# Shaping a minibinder against a DUF6932 protein

The starting design is a 66-residue, three-helix minibinder against a DUF6932 family protein from Flavobacteriaceae.

Target: MIKFDKYGNPQPPGVVNIQLADFKLVFVDNFGTSKTRTLIFEKYEGYVTDFKNQINNEFDHWLNGSYSTKKENPNDIDLINIVNFSEELNSKQNELRSFLTVGGSKEKYLVDGYFIPVYEKNDPRYVITEHWLNHWADFFGRDRNDRQKTLFEVTFD

Starting design: SFQDYKRKGQLAPITKLAVDQAEFARMRRALRAQRRAARAAAGEPDDDDDDDDIDDEVQRELRRRQ

Co-folded model of the target and the binder:
């Protein structure tokens, strides 16, 4: 199912869709000796629930960082919230900030969080969506030594 | 163009927040790389635990630029 390279990074490079249950099986259930992964995942589940209730009930996550590797004891889970732009989302910028690293999400949820607003292709701002999707796929699709790895996409609808 | 939309004073609040977080990510990565290089030059182990203050330092620099 998920293959790891000799550095402990998941393969192939790029964005790969996965069910959350399968992600949990590989990165939580199969790490029975980890001191950190279970608590982080529980906090992440709370993050997902709160995001659904406070921001938007439909979104994707791109899961990355050391949590999505063979590292035994990661300290957080890294993710990007991918959310359709709307004037409702725009009105919730203060609430959204609490789900982001710049707003303290690591302290509250053990989540190193980012977001991308997705504009429709016919919106003049669609160039922003294209830029950020390409940027974050490249930026987070690598470990700290620039080795390429999988970004896991989970859909919440 | 994308460069035209990057100017913070002309962006919707949510888009401005997206730009600010990207600057945070770039600064943090650069600072982490700098600190790793300094540890290597000092002969110290490449410990993957980042310095606890790195996010606070990046946040302070971002606030100064506001």
């Amino acid at each position: 199912m998920i293959k790891f390279d000799k550095y402990g990074n998941p393969q192939p490079p790029g964005v790969v869709n996965i069910q959350l249950a399968d992600f949990k099986l590989v990165f939580v259930d199969n790490f029975g000796t980890s001191k950190t992964r279970t608590l982080i995942f529980e906090k992440y589940e709370g993050y997902v629930t709160d995001f659904k209730n406070q921001i938007n009930n439909e979104f994707d996550h791109w899961l990355n960082g050391s949590y999505s590797t063979k590292k035994e004891n990661p300290n957080d889970i890294d993710l990007i919230n991918i959310v359709n732009f709307s004037e409702e989302l725009n009105s919730k910028q203060n609430e959204l900030r609490s789900f982001l690293t710049v707003g303290g999400s690591k302290e509250k949820y053990l989540v190193d969080g980012y977001f991308i607003p997705v504009y429709e292709k016919n919106d003049p701002r669609y160039v922003i969506t294209e830029h950020w999707l390409n940027h974050w796929a490249d930026f987070f699709g690598r470990d700290r030594n620039d080795r390429q790895k999988t970004l896991f996409e989970v859909t919440f609808d | 163009s994308f460069q035209d939309y990057k100017r913070k004073g002309q962006l919707a609040p949510i888009t401005k927040l997206a730009v600010d977080q990207a600057e945070f990510a770039r600064m943090r990565r650069a600072l982490r790389a700098q600190r790793r290089a300094a540890r290597a030059a000092a002969g110290e182990p490449d410990d993957d635990d980042d310095d606890d203050d790195i996010d606070d330092e990046v946040q302070r620099e971002l606030r100064r630029r506001q």

The binder's second helix lies along the target, from around target N90, across F115, to F139. Its first helix rests near target I128, while an acidic loop and the third helix approach basic side chains and target V102.

All structures and binding outcomes here are computed, not measured. Each round alters the parent sequence, the best design so far, which is replaced only when a variant improves on it.

## Round 1

With Y5K + R32Q + R36E, would you predict a stronger or weaker binder?

Result: Weaker. Binder Y5 had hydrogen-bonded to the target's P124 backbone and lain against R125, V127 and I128. Losing that ring may outweigh relieving repulsion at target K106 and R144, but the variant's placement is too uncertain to tell.

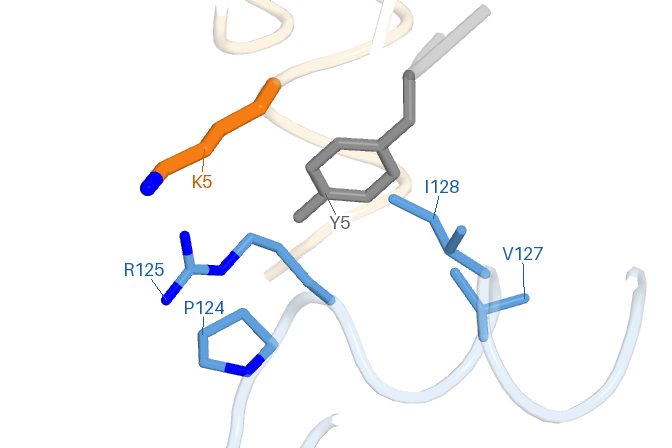
Y5K overlaid on the parent's pose near target P124, R125, V127 and I128, with the old side chain gray, the new orange and target residues blue. The close-ups each come from a single predicted structure, whose polar contacts are dashed; the discussion ignores those that don't recur across predictions.

## Round 2

Weaker or stronger in prediction: the binder with Y5W + L17F + F24Y?

Result: Weaker. Binder W5 loses the hydrogen bond to target P124, F17 leaves target F115, and Y24 keeps its neighbors. Binder Q21 also loses its bond to the F115 backbone, so larger side chains may disturb the fit.

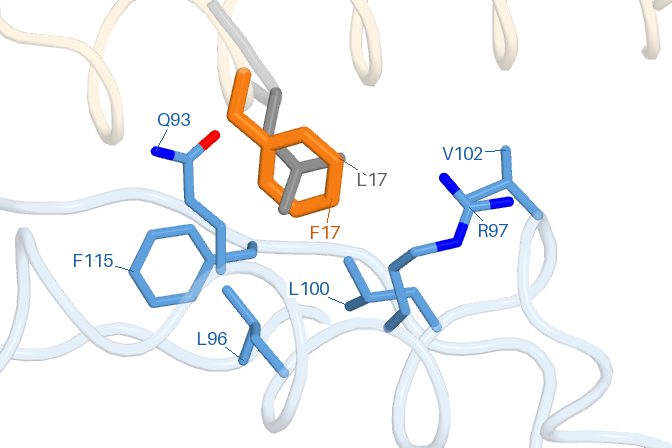
L17F among target L96, R97, L100 and F115.

## Round 3

In which direction does R29F + D48W push predicted binding?

Result: Downward. Binder F29 reaches target F140 but gives up the hydrogen bond to the F139 backbone. Binder W48 trades a salt bridge with target K71 for glancing contact. Either could be costly.

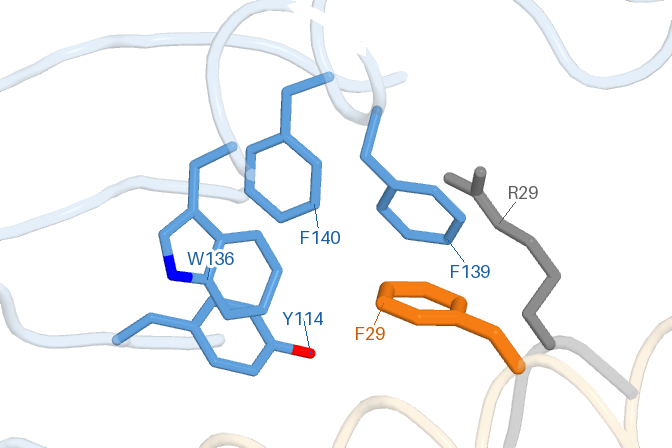
R29F beside target F139 and F140.

## Round 4

Would a D46S variant be expected to lose grip on the target?

Result: No, its grip stays about the same. The binder's loop loses a salt bridge to target R144, while its D49 gains one to K71, perhaps compensating.

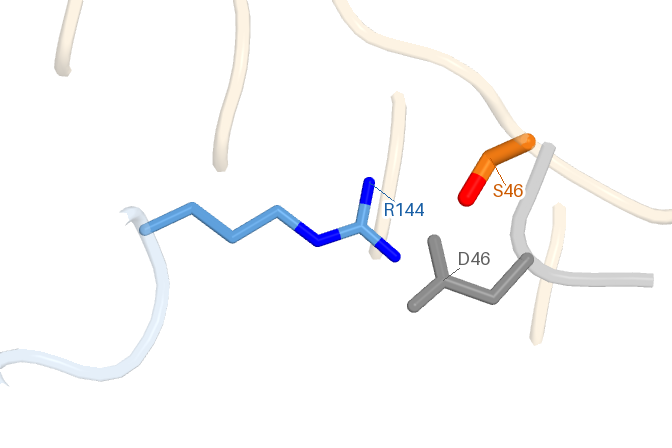
D46S near target R144.

## Round 5

What is the expected binding outcome of Q59L relative to the parent sequence?

Result: Likely comparable. In the binder's third helix, leucine still touches target V102 but cannot hydrogen-bond to its backbone as glutamine did. That bond appears dispensable.

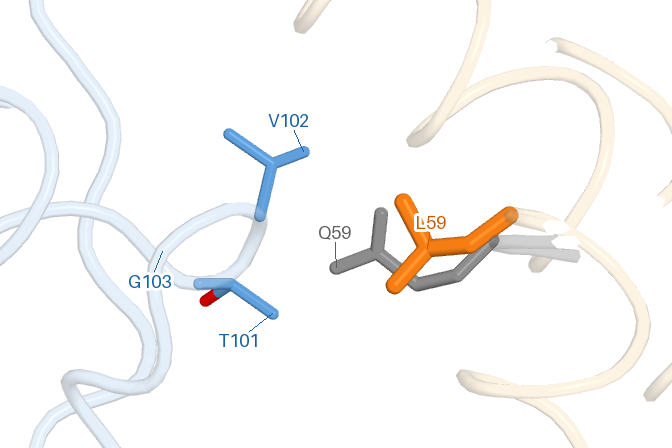
Q59L beside target T101, V102 and G103.

## Round 6

With R29I, would you predict a stronger or weaker binder?

Result: Weaker. Isoleucine touches target F139 without arginine's hydrogen bond, and binder A25 loses contact with that ring. A branched hydrophobic side chain may fit poorly here.

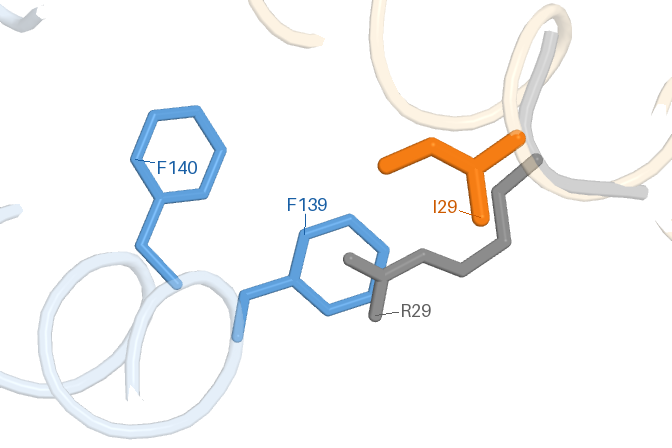
R29I near target F139 and F140.

## Round 7

Weaker or stronger in prediction: the binder with A18F + D55Y + Q59E?

Result: Weaker. Binder F18 adds target I116, I128 and W132, yet the first helix loses contacts, suggesting crowding. Binder Y55 exchanges the salt bridge to target K106 for contacts with T101 and V102, while E59 disengages.

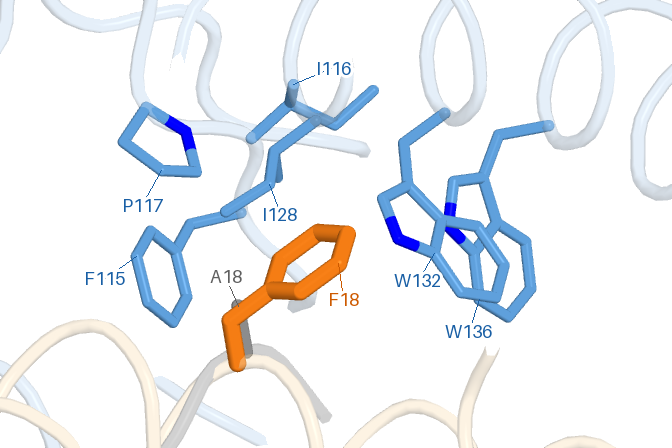
A18F among target F115, P117, I128 and W132.

## Round 8

In which direction does A12S push predicted binding?

Result: Upward. Just before the binder's second helix, alanine only grazed target N90. Serine's hydroxyl can hydrogen-bond to it with little added bulk, a plausible source of the gain. A12S joins the parent sequence.

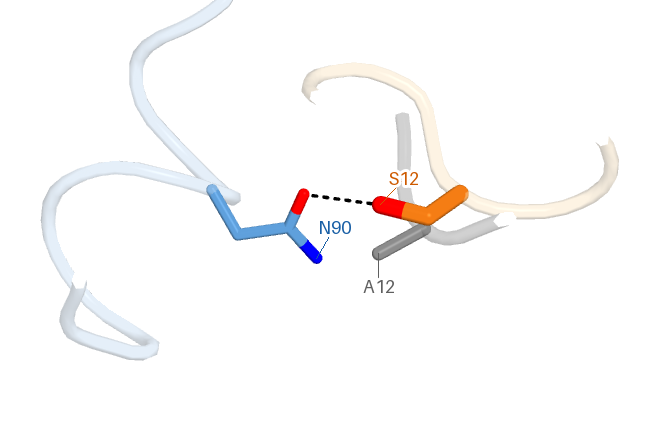
A12S beside target N90.

## Round 9

Would an F2D + R28D variant be expected to lose grip on the target?

Result: Yes, its grip loosens greatly. The pose shifts, and binder residue 2 leaves target I128, H131 and W132 for a salt bridge with R125, close to acidic E87. Binder residue 28 loses both its salt bridge to target D112 and its hydrogen bond to Y114. Either anchor, or both, may matter.

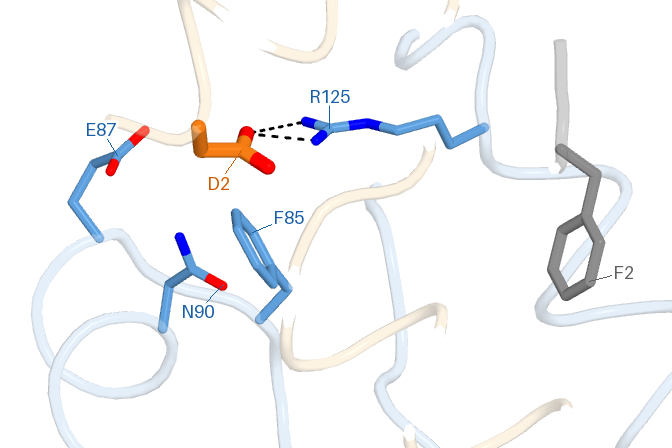
F2D near target F85, E87 and R125, with the old binder overlaid on the new pose.

## Round 10

What is the expected binding outcome of T15D + Q59L relative to the parent sequence?

Result: Likely improved. Where threonine barely reached target Y119, binder D15 hydrogen-bonds to it and touches I128. Binder L59 rests on target V102. Q59L was neutral in an earlier parent, which points tentatively to T15D. Both carry forward.

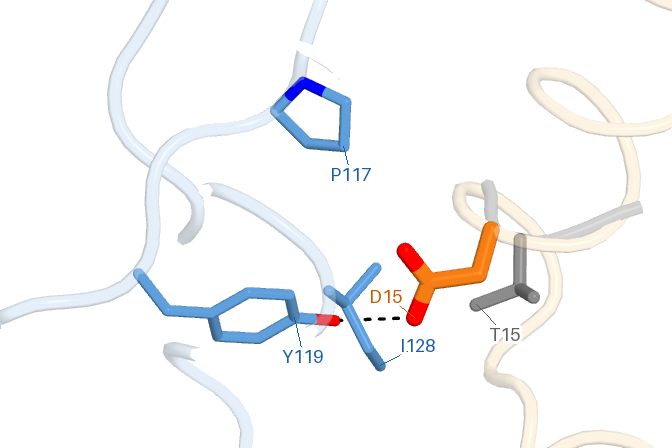
T15D near target P117, Y119 and I128.

## Round 11

With D55S, would you predict a stronger or weaker binder?

Result: Weaker. Binder residue 55 loses its salt bridge to target K106 and meets N75 instead. Binder D49 also parts from target K71. The neutral contact seems a poor replacement for these charge pairs.

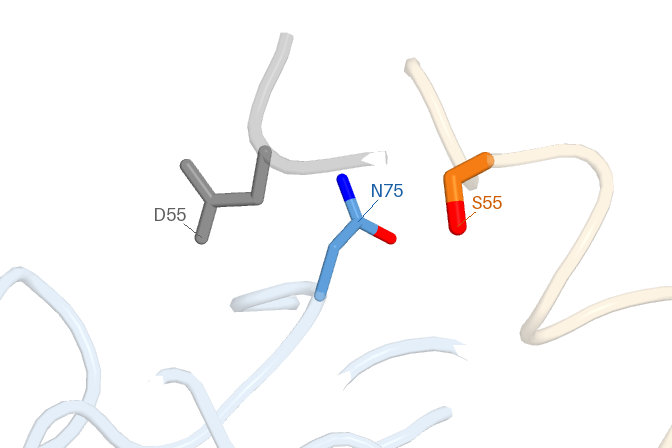
D55S near target N75, with the old binder overlaid on the new pose.

## Round 12

Weaker or stronger in prediction: the binder with S1A + L17I?

Result: Neither. Binder A1 settles against target V127. Binder I17 keeps target F115 and exchanges L96 and L100 for Q93 and R97, apparently an acceptable rearrangement.

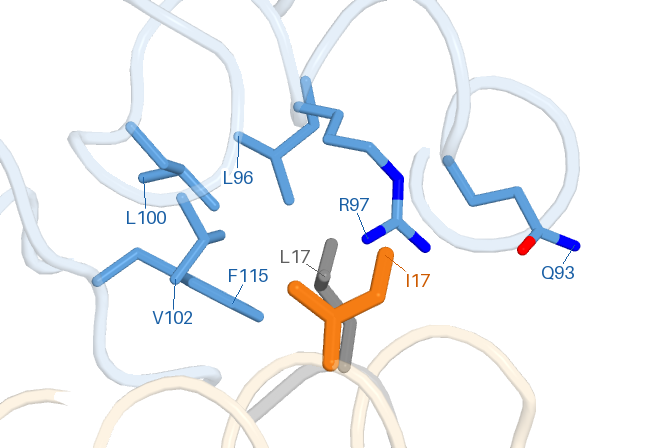
L17I among target Q93, L96, R97, L100 and F115.

## Round 13

In which direction does F2Y + L11Q push predicted binding?

Result: Nowhere; it stays roughly put. Binder Y2 loses target W132 but keeps an aromatic ring on I128 and H131. Binder L11 only brushed target I128, so glutamine probably has little to forfeit.

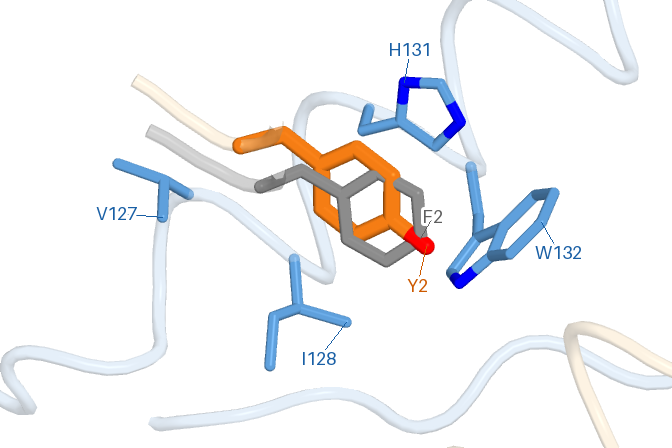
F2Y beside target I128, H131 and W132.

## Round 14

Would an I14V variant be expected to lose grip on the target?

Result: No, its grip is about the same. The shorter binder side chain loses target Q93 and P117 but retains F85, L89, F115 and the main-chain hydrogen bond to N90, which seems sufficient.

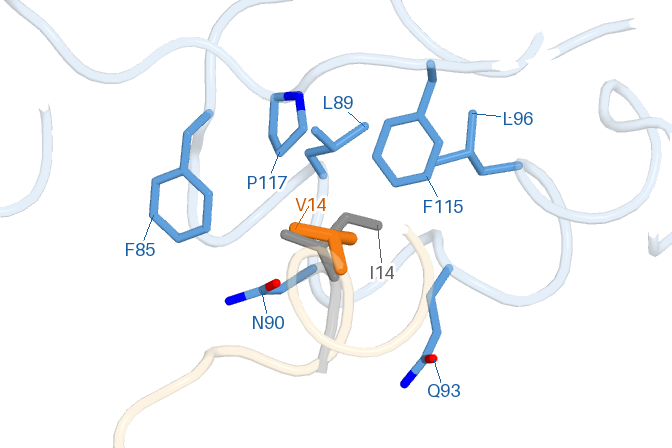
I14V among target F85, L89, N90 and F115.

## Round 15

What is the expected binding outcome of A18I + D48E + D55E relative to the parent sequence?

Result: Likely impaired. The glutamates preserve salt bridges to target R144 and K106, and add one to K71. Binder I18 gains target P117, but binder I14 and L17 lose hydrophobic contacts, possibly through crowding.

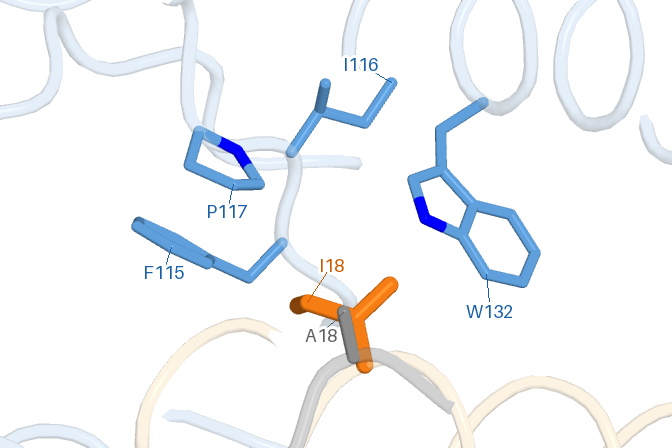
A18I near target F115, P117 and W132.

## Round 16

With D15G + D20Y + R29D, would you predict a stronger or weaker binder?

Result: Stronger, and all three carry forward. Binder residue 20, previously unengaged, now lies against target R97 and V102, where a ring can cover nonpolar surface. Binder G15 gives up target Y119, and D29 touches F139 without the hydrogen bond, so neither bond is essential. Tyrosine is a plausible contributor, but it is not tested alone.

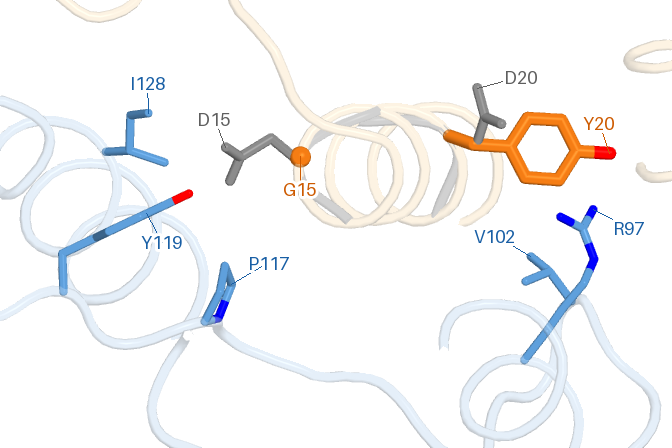
D15G and D20Y near target R97, V102, Y119 and I128.

## Round 17

Weaker or stronger in prediction: the binder with F2L + P13L + I14T?

Result: Weaker. Binder L2 keeps its partners, and L13 stays on target Q93. Both L13 and T14 add hydrogen bonds to target N90, but T14 loses F85 and P117. Since similarly sized valine was tolerated, threonine's polarity is one suspect.

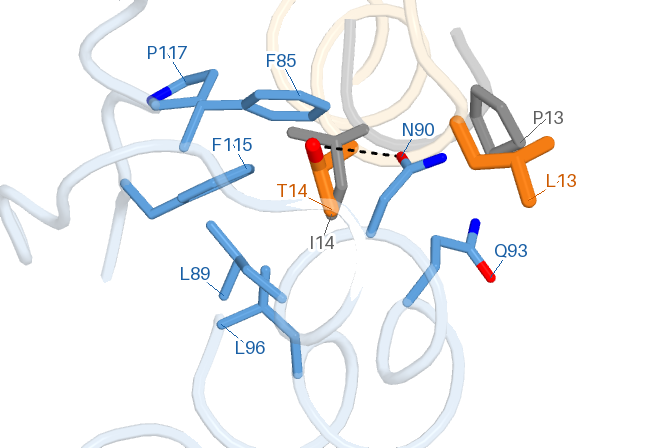
I14T and P13L near target F85, L89, N90 and Q93.

## Round 18

In which direction does F24L + R28N + L59I push predicted binding?

Result: Sharply downward. Binder L24 loses target V102 and Y114, N28 loses D112 and Y114, and I59 moves from V102 to T101. Both large predicted drops involve removing binder R28, though always alongside other changes.

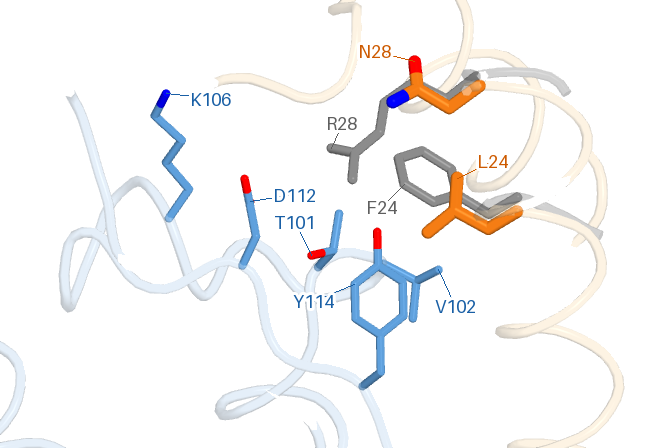
F24L and R28N near target T101, V102, D112 and Y114.

## Round 19

Would an A18I variant be expected to lose grip on the target?

Result: Yes, its grip loosens. Isoleucine adds target P117, but binder F2 loses target I128, and binder Y5 loses R125 and V127. As with phenylalanine, extra bulk here seems to unsettle the first helix.

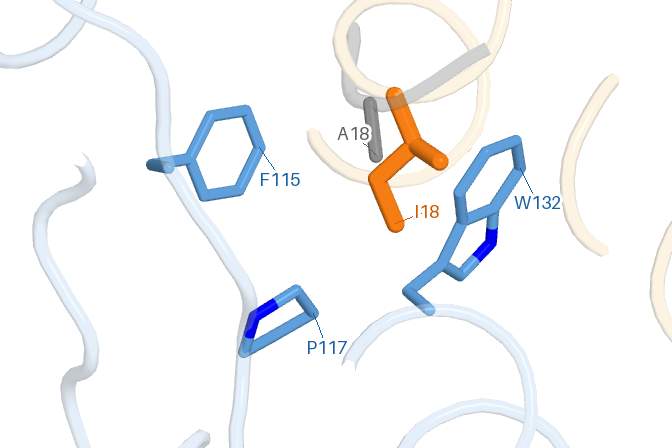
A18I beside target F115, P117 and W132.

## The best design

The round 16 design is best overall, with a confidently modelled interface and predicted binding far better than at the start. It differs from the starting design by A12S + T15G + D20Y + R29D + Q59L.

Final sequence: SFQDYKRKGQLSPIGKLAVYQAEFARMRDALRAQRRAARAAAGEPDDDDDDDDIDDEVLRELRRRQ

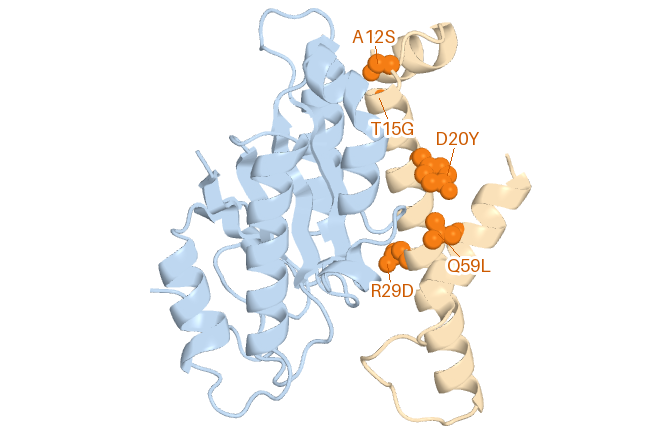
The final complex, with the target pale blue, the binder pale orange and changed side chains as orange spheres.

## What this target wants

The predictions favor a central helix with a branched hydrophobic residue at binder position 14, an aliphatic one at 17 and a small one at 18, all against target F115. The best design also keeps binder Q21 bonded to that residue's backbone, F24 on target V102 and Y114, and R28 paired with target D112. In the first helix, aromatics at 2 and 5 cover the patch around target I128, and an acid at 55 meets target K106.

Serine at binder position 12 is the only gain isolated by a single substitution, although its bond to target N90 is not evident in the final model. Tyrosine at 20 is favored as part of a combination, while positions 15, 46 and 59 tolerate change.

The predictions disfavor bulk at binder position 18, isoleucine at 29 and serine at 55. With less certainty, they warn against a polar residue at 14, a large hydrophobe of any kind at 29, and removing R28 or the rings at 2, 5 and 24.